# Nanobody mutations at the surface of an Alistipes FDX-ACB domain-containing protein

The target is an FDX-ACB domain-containing protein from Alistipes, possibly a single domain of it. Its site combines a strand, the end of a helix with an adjoining acidic loop, and a second loop earlier in the chain.

Target sequence: MYLCFICQSEWTMYGVRDRLSAVLRRLKVKYISEPFYPASCRKFSVPKSEPSEYGVEFHIRIDPDDPRRSEVRQAAQHIADAAEEVIRLDIRM

Starting nanobody: QVQLQESGGGLVQAGGSLRLSCAASGTLSRVRRRGWYRQAPGKERELVAGIYRSGRTEYADSVKGRFTISRDNAKNTVYLQMNSLKPEDTAVYYCAVRKLVLSGDKGPGTYWGQGTQVTVSS

Here is the predicted structure of the unmutated complex.
């Protein structure tokens, strides 16, 4: 499972990284996260991002039929909806 | 799905003031930021000022203390008050709306106005 937040500020990017990481640890799901800047350096992932935007990618180890996939997706959507500086959320199952 | 109409640009002497307006219509759900960008000839478009859903504001360092962004939610209009204008503020100013983009969304992340010329003479 791949998941990416695009954020307007570095502070918000680290904030959403930490919030989703806490959810993944609570669910006992293995993952890695990778901050990146500028978001335009990942052109394939974020073709319409602005050069001043910050990103964080999550690579989440979870089986396709695991019910925790839906819980992770819902948590990520809630984090993005709540954080006014989150510009984009990409989720690839 | 968002339409933006800018007004208030023009020619002004250094030290002068202008007020830009941007009326928005259409679907305004999941708007994260409304604001103003500018683009001078031969330069990249840059954020000048933004206002978030909460009312929080942000400014480029080059305009802090001189420019003020504000809104009128009843009119779906955002304003940029530009004071103490300098020749380096000369640019085309674009109103913009930045929306949250989720996987599967077909619309653009940013909606743009047509732009209004601001020229500051020395």
């Amino acid at each position: 499972m791949y998941l990416c937040f695009i954020c307007q500020s570095e502070w918000t990017m680290y904030g959403v990284r930490d919030r989703l990481s806490a959810v993944l640890r609570r669910l006992k799901v293995k993952y890695i996260s990778e901050p990146f800047y500028p978001a335009s350096c990942r052109k394939f992932s974020v073709p319409k991002s602005e050069p001043s935007e910050y990103g964080v990618e999550f690579h989440i180890r979870i089986d396709p039929d695991d019910p925790r996939r839906s819980e992770v997706r819902q948590a990520a959507q809630h984090i993005a909806d709540a954080a006014e500086e989150v510009i984009r959320l990409d989720i690839r199952m | 799905q968002v339409q933006l109409q800018e007004s208030g640009g023009g020619l002004v002497q250094a030290g002068g003031s202008l007020r830009l307006s941007c009326a928005a219509s259409g679907t305004l759900s999941r708007v994260r930021r409304r604001g103003w960008y500018r683009q001078a000839p031969g330069k990249e478009r840059e954020l000048v000022a933004g206002i978030y859903r909460s009312g929080r504001t942000e400014y480029a360092d080059s305009v802090k203390g001189r420019f003020t962004i504000s809104r009128d939610n009843a009119k779906n209009t955002v304003y940029l008050q530009m004071n103490s204008l300098k020749p380096e503020d000369t640019a085309v100013y674009y109103c913009a709306v930045r929306k949250l983009v989720l996987s599967g969304d077909k619309g653009p992340g940013t909606y743009w106005g047509q732009g209004t010329q601001v020229t500051v003479s020395s």

All structures and changes in binding are computational predictions, and none has been checked by measurement. Numbering runs sequentially along each chain, without an antibody scheme, and mutations always belong to the binder.

In the starting model, binder CDR3 residues L100 to S103 run along target V86 to I91. CDR1 arginines reach target D81 and E50, while CDR2 faces target E84 and E85. Each round mutates the baseline, the best design so far, and is compared with it.

## Contacts with the helix, strand and loops

Round 1 introduces S54T and L100P, which together are predicted to be deleterious. Binder S54 originally hydrogen-bonds to target E84, and binder L100 rests against target V86, I87 and R88. The variant cannot be placed reliably, but proline may distort CDR3 where it follows the target strand.

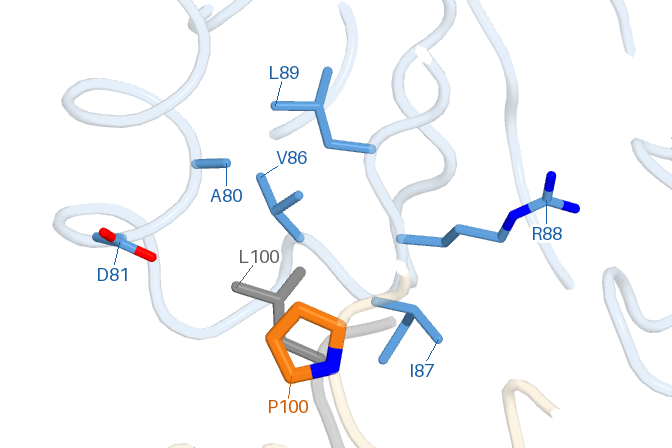
L100P is shown with the old side chain in gray, the new one in orange, and target residues including V86, I87 and R88 in blue. Dashes in these pictures mark polar contacts in a single prediction; the text goes by what most predictions agree on, which may be fewer bonds.

Round 2, R32K with K99Y, is predicted to be beneficial and becomes the baseline. Binder R32 hydrogen-bonds to the target backbone at A80, D81 and V86, with additional packing and a salt bridge to D81. Lysine makes only backbone hydrogen bonds, to target A80, D81 and A83, and its compact charged tip may suit the carbonyls at the helix end. Either residue at binder position 99 only grazes target I87. In the framework, Y37 gains packing with target P47, and E44 a salt bridge to target K48.

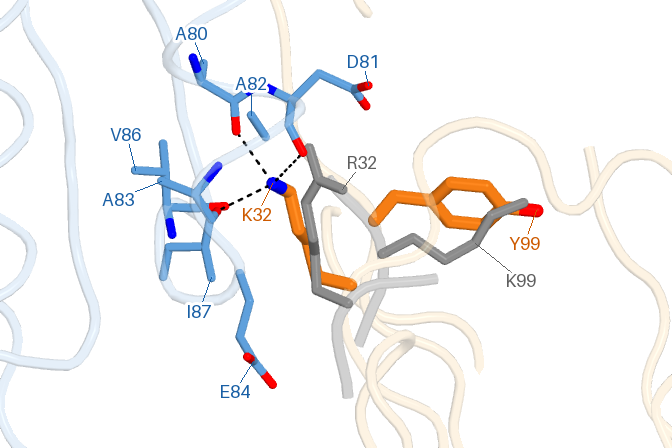
R32K and K99Y appear with target A80, D81, A83 and I87.

R30M and R33K, in round 3, are expected to hurt. Binder R30 now only brushes target D81, as does methionine. Binder R33 forms a salt bridge with target E50 that lysine does not maintain, perhaps because of its shorter reach. Framework contacts with target P47 and S49 also disappear.

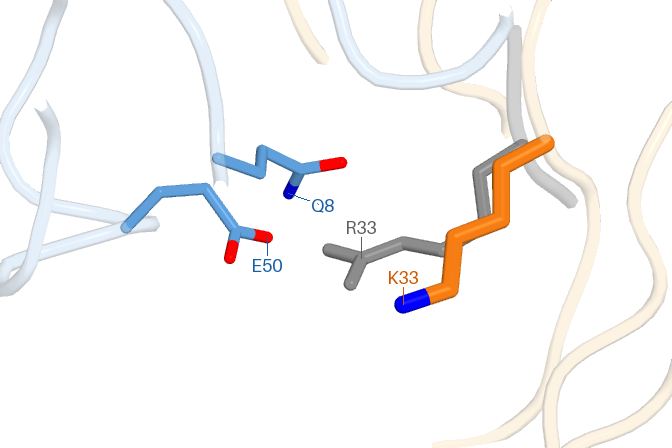
R33K is shown beside target Q8 and E50.

Round 4 combines R30Y and Y52F, and the result is expected to be a weaker binder. Binder Y30 adds a hydrogen bond to target Q77 and packing against target D81, while F52 preserves the ring contact with target E84. These local contacts do not explain the decline, which may instead relate to lost framework contacts with target P47 and K48.

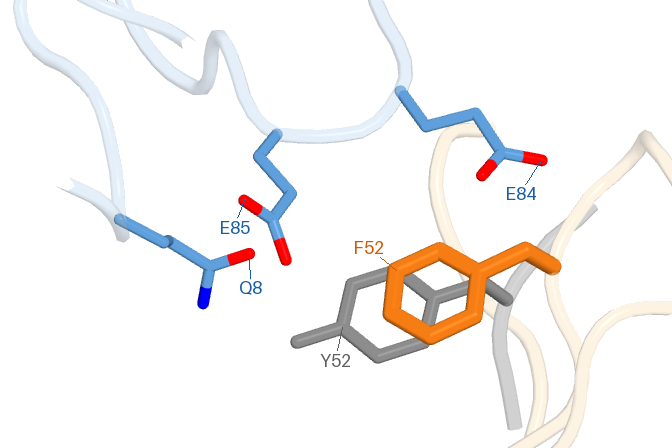
Y52F is drawn with target Q8, E84 and E85.

In round 5, K32Y and V101T are predicted to be severely damaging. No dependable bound arrangement emerges. Tyrosine probably cannot reproduce the bonds from binder K32 to the helix end, and threonine adds polarity where binder V101 lies against target R88. Either could be responsible.

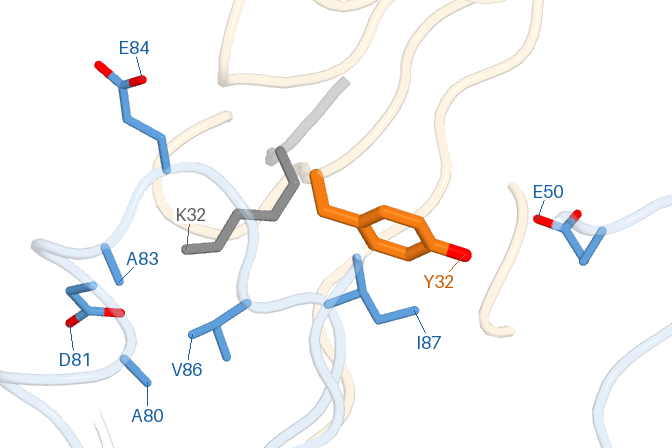
K32Y is shown among target residues including A80, D81 and A83.

Round 6 pairs Y52F with S54A and is predicted to be deleterious. The ring again stays against target E84, but alanine lacks the hydroxyl through which binder S54 bonds to that glutamate. The framework also loses packing with target P47 and its salt bridge to target K48.

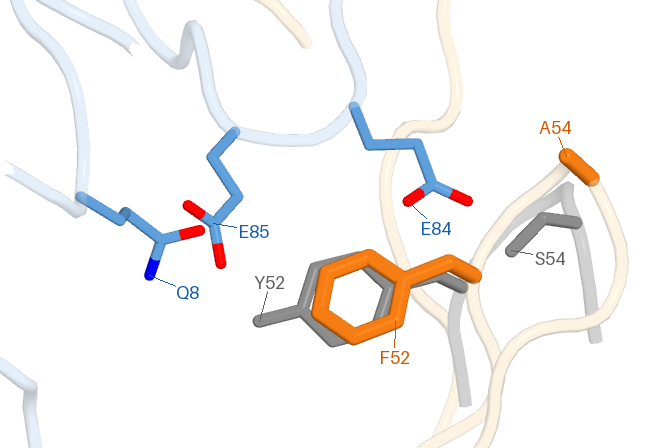
Y52F and S54A appear beside target E84 and E85.

Y52R and L100I follow in round 7 and are expected to hurt greatly. In the baseline, binder Y52 covers target E84, and binder L100 spans the target's helix (A80, D81) and strand (I87, R88). The variant's placement is uncertain. Isoleucine branches nearer the backbone and may fit this space poorly, although the lost aromatic ring could matter as much.

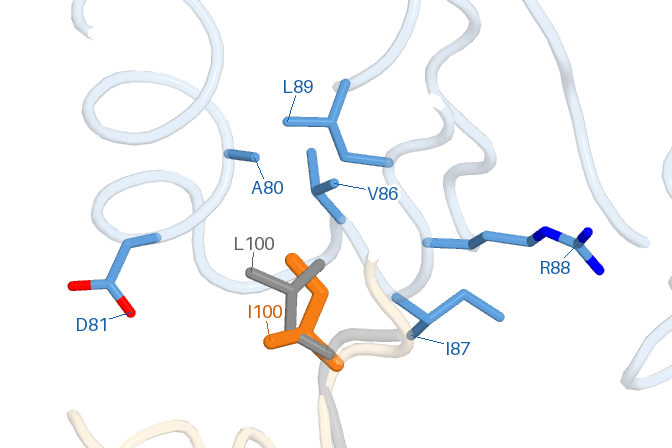
L100I is shown with target A80, D81 and V86 to L89.

The round 8 variant, carrying R30Y and Y52E, is expected to be a much weaker binder. It yields no trustworthy complex. Binder R30 has little contact to lose, whereas glutamate at position 52 replaces a ring lying on target E84 with a like charge, making repulsion a plausible cause.

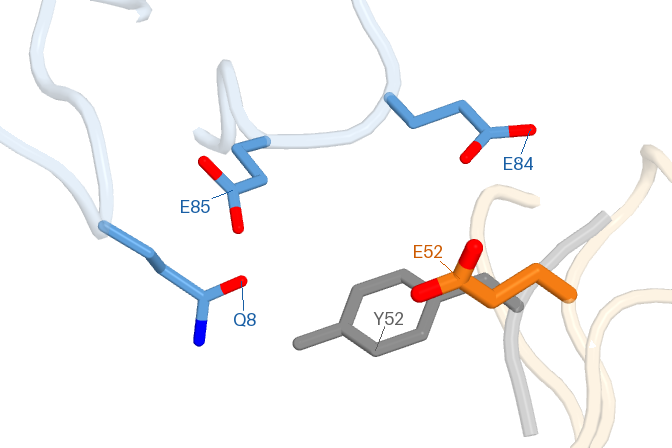
Y52E is drawn near target E84 and E85.

In round 9, Y52F with R56D is predicted to be damaging. Phenylalanine retains its packing, but the salt bridges from binder R56 to target E84 and E85 vanish, as does the framework bridge to target K48. Aspartate finds no lasting partner, consistent with a short, negative side chain facing an acidic loop.

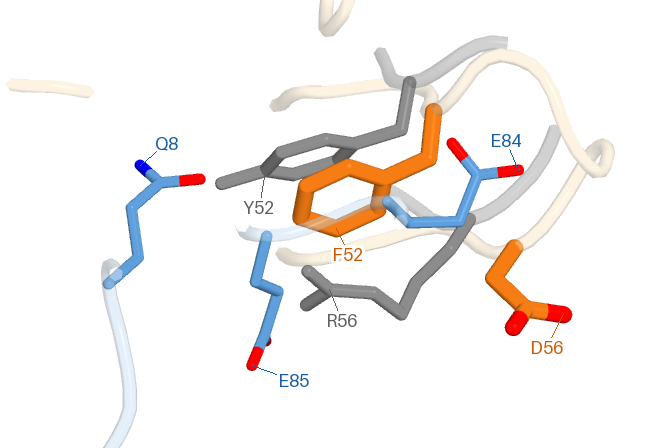
Y52F and R56D are shown with target Q8, E84 and E85.

## The CDR3 strand pairing and its flanks

Round 10 introduces R98L and V101I, a pair predicted to be advantageous, and both enter the baseline. Binder R98 forms a salt bridge with target E50 and contacts target I87, whereas leucine simply lies against E50. Binder I101 keeps the backbone hydrogen bonds to target I87 and L89 and the packing with R88, and its larger side chain also reaches target P47. Binder Y37 shifts from target P47 to S49, and binder E44 releases target K48. Better nonpolar packing may outweigh the lost salt bridges, though neither mutation is tested alone.

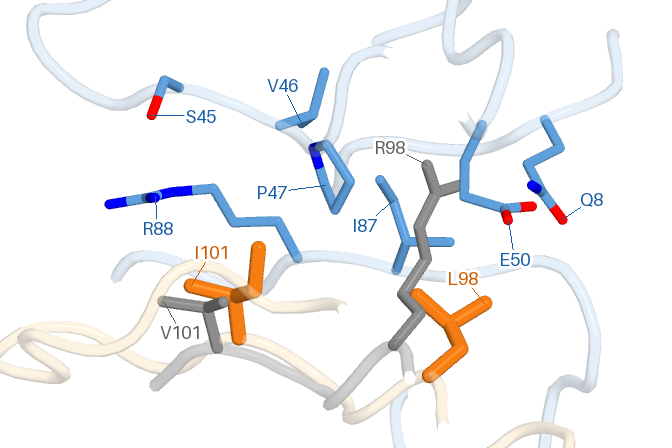
V101I and R98L appear with target P47, E50, I87 and R88.

Y52N and S103N, in round 11, are predicted to be strongly deleterious. Binder S103 sits closely against the target strand, hydrogen-bonding to D90 and the backbone of L89 and I91. Asparagine may be too large there, while at position 52 it offers no ring to cover target E84. No reliable model of the complex is available to distinguish these explanations.

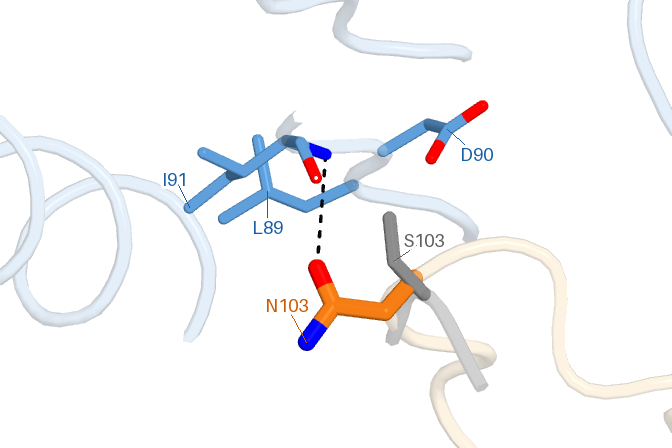
S103N is shown beside target L89, D90 and I91.

Round 12 tests R56M with P108L, which are expected to hurt substantially. The binding geometry is unresolved, but uncharged methionine cannot retain the salt bridge to target E84. Binder P108 has only glancing contact with target P47, so any effect of replacing it may come through the shape of CDR3.

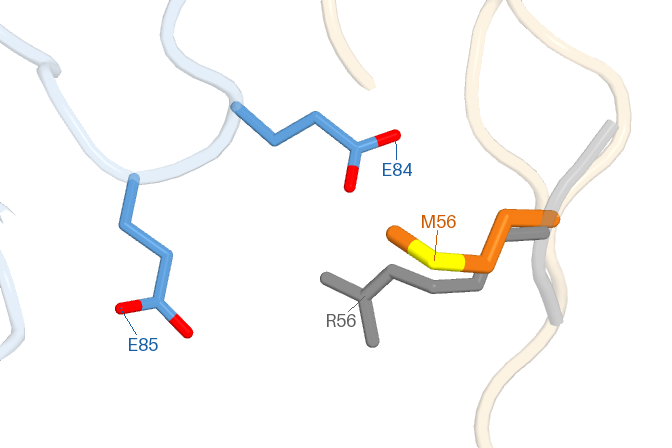
R56M is shown near target E84 and E85, with the variant laid onto the baseline's pose.

With L100V and S103F, round 13 is expected to give a far weaker binder. The variant has no well-defined position on the target. Valine may be too short to fill the space between target A80 and the strand, while phenylalanine removes the serine hydroxyl and adds bulk beside target D90.

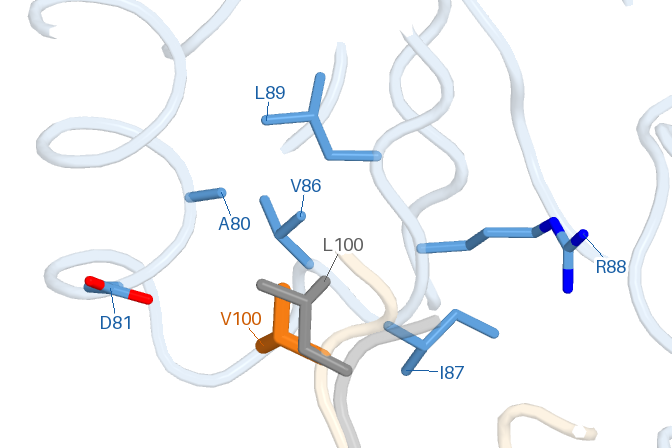
L100V is drawn with target A80, V86, I87 and R88.

Round 14, S54G with R56G, is predicted to be highly damaging. The hydrogen bond and salt bridge to target E84 both disappear, leaving the glycines scarcely in contact with it. At target D81, binder R30 replaces binder R53 as the salt-bridge partner. Besides removing polar side chains, the glycines may loosen CDR2.

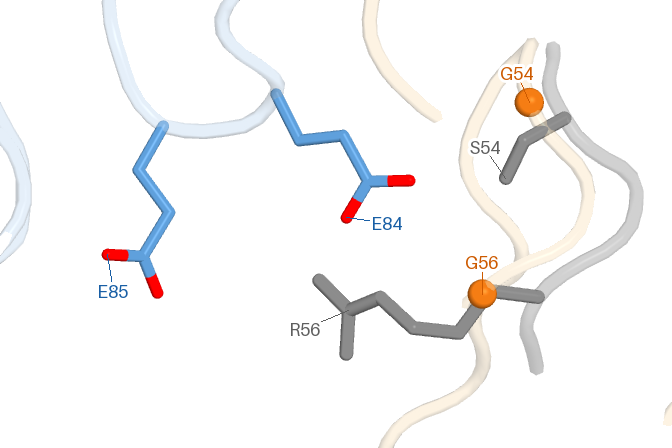
R56G and S54G appear beside target E84 and E85.

In round 15, R56Y and S103F are predicted to be markedly deleterious. Tyrosine removes the charge paired with target E84, and phenylalanine again puts a large ring where serine bonds to the target strand. Lost attraction and crowding are both plausible, but the complex is too uncertain to show either.

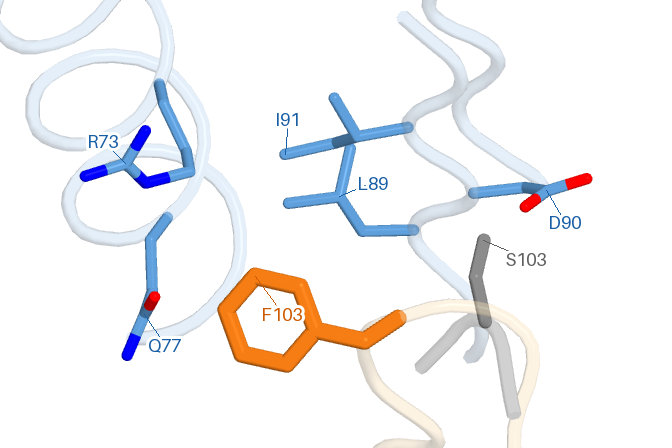
S103F is shown with target R73, Q77 and L89 to I91.

R30G and I101Y, the round 16 mutations, are expected to hurt considerably. No convincing binding mode is found. Binder R30 is marginal to the interface, although glycine could make CDR1 more flexible. Binder I101 fits against target P47 and R88, where a bulkier tyrosine might disrupt the backbone pairing with the strand.

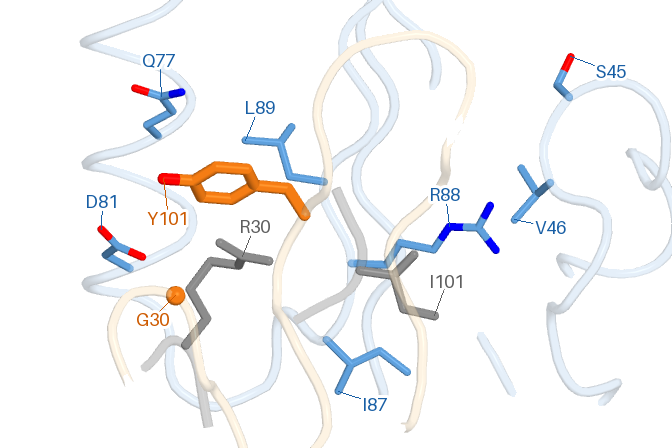
I101Y and R30G are drawn with target D81 and I87 to L89.

## CDR2 and the interface margin

Round 17 combines E58K with the reversion Y99K and is expected to help, so both are carried forward. Binder position 58 has no persistent target contact before or after, and position 99 still only skims target I87. Direct contacts therefore do not explain the gain. Both mutations make the binder more positive, which may favor longer-range attraction to the acidic site.

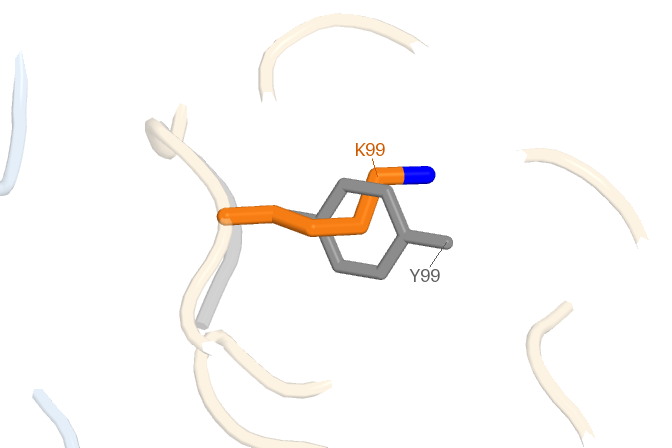
Y99K is shown with no target residue close enough to be drawn.

For round 18, Y52R and R56H are predicted to be very damaging. Binder R52 keeps the packing against target E84 and adds a salt bridge to target E85, but H56 loses the bridge to E84. New hydrogen bonds form to target Q8 and E84, while the framework loses contacts with target S49 and E50. An arginine at position 52 thus appears to be no substitute for one at 56.

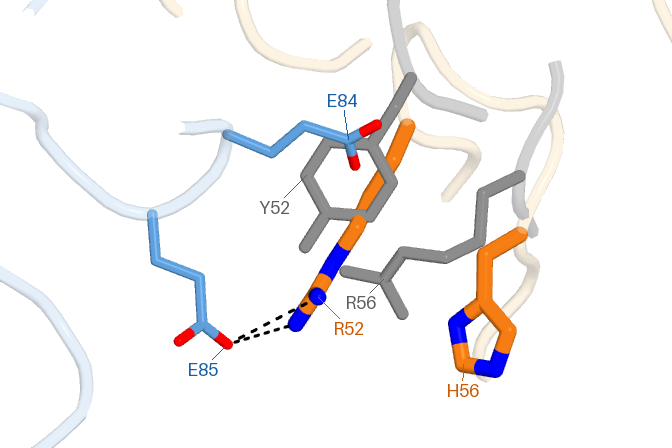
Y52R and R56H appear with target E84 and E85.

Round 19 introduces R53Q and R56I, and the variant is expected to be a weaker binder. Glutamine loses the salt bridge and backbone hydrogen bond that binder R53 makes to target D81, and isoleucine hardly reaches target E84. Binder L100 also loses its packing with target D81. A new bridge from binder R30 to that aspartate apparently does not compensate.

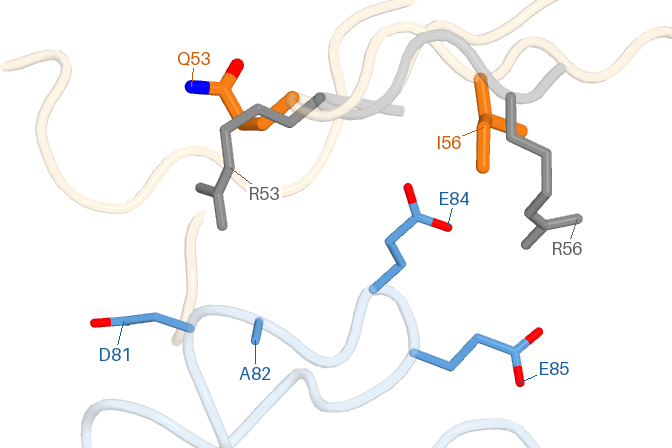
R53Q and R56I are shown with target D81, A82, E84 and E85.

## The whole interface

The best design overall comes from round 17 and differs from the start by R32K, E58K, R98L and V101I. It is predicted to be a far better binder than the starting nanobody, with moderate confidence in its modelled interface.

Final nanobody: QVQLQESGGGLVQAGGSLRLSCAASGTLSRVKRRGWYRQAPGKERELVAGIYRSGRTKYADSVKGRFTISRDNAKNTVYLQMNSLKPEDTAVYYCAVLKLILSGDKGPGTYWGQGTQVTVSS

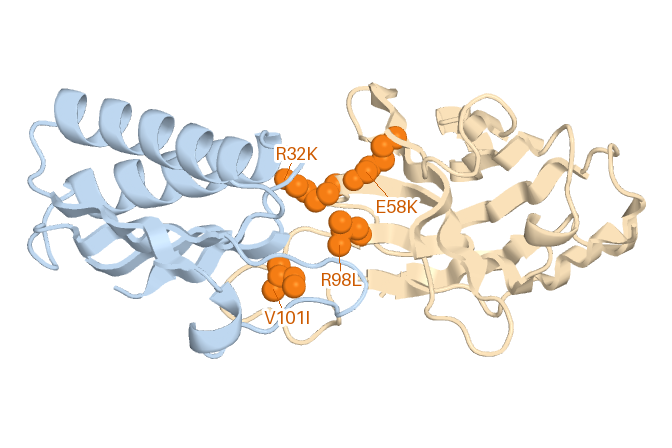
The final complex is shown with the target in pale blue, the binder in pale orange, and side chains that differ from the start as orange spheres.

Because mutations come in pairs, preferences at single positions remain inferences. Along the target strand, the predictions favor backbone pairing through binder positions 101 and 103, with leucine at 100, isoleucine at 101 and a small serine at 103. Binder L98 and L102 supply neighboring packing.

At the helix end and acidic loops, they favor well-placed positive charges and hydrogen-bond donors: binder K32 at the target's backbone carbonyls, R53 at target D81, R33 and Y37 at target E50, and S54 and R56 at target E84. Binder Y52 also covers that glutamate, and every pair that replaces it is predicted to hurt, even with phenylalanine.

The predictions disfavor acidic residues at binder positions 52 and 56, loss of arginine at 33 or 56, aromatic bulk at 32, 101 or 103, and proline or β-branched residues at 100.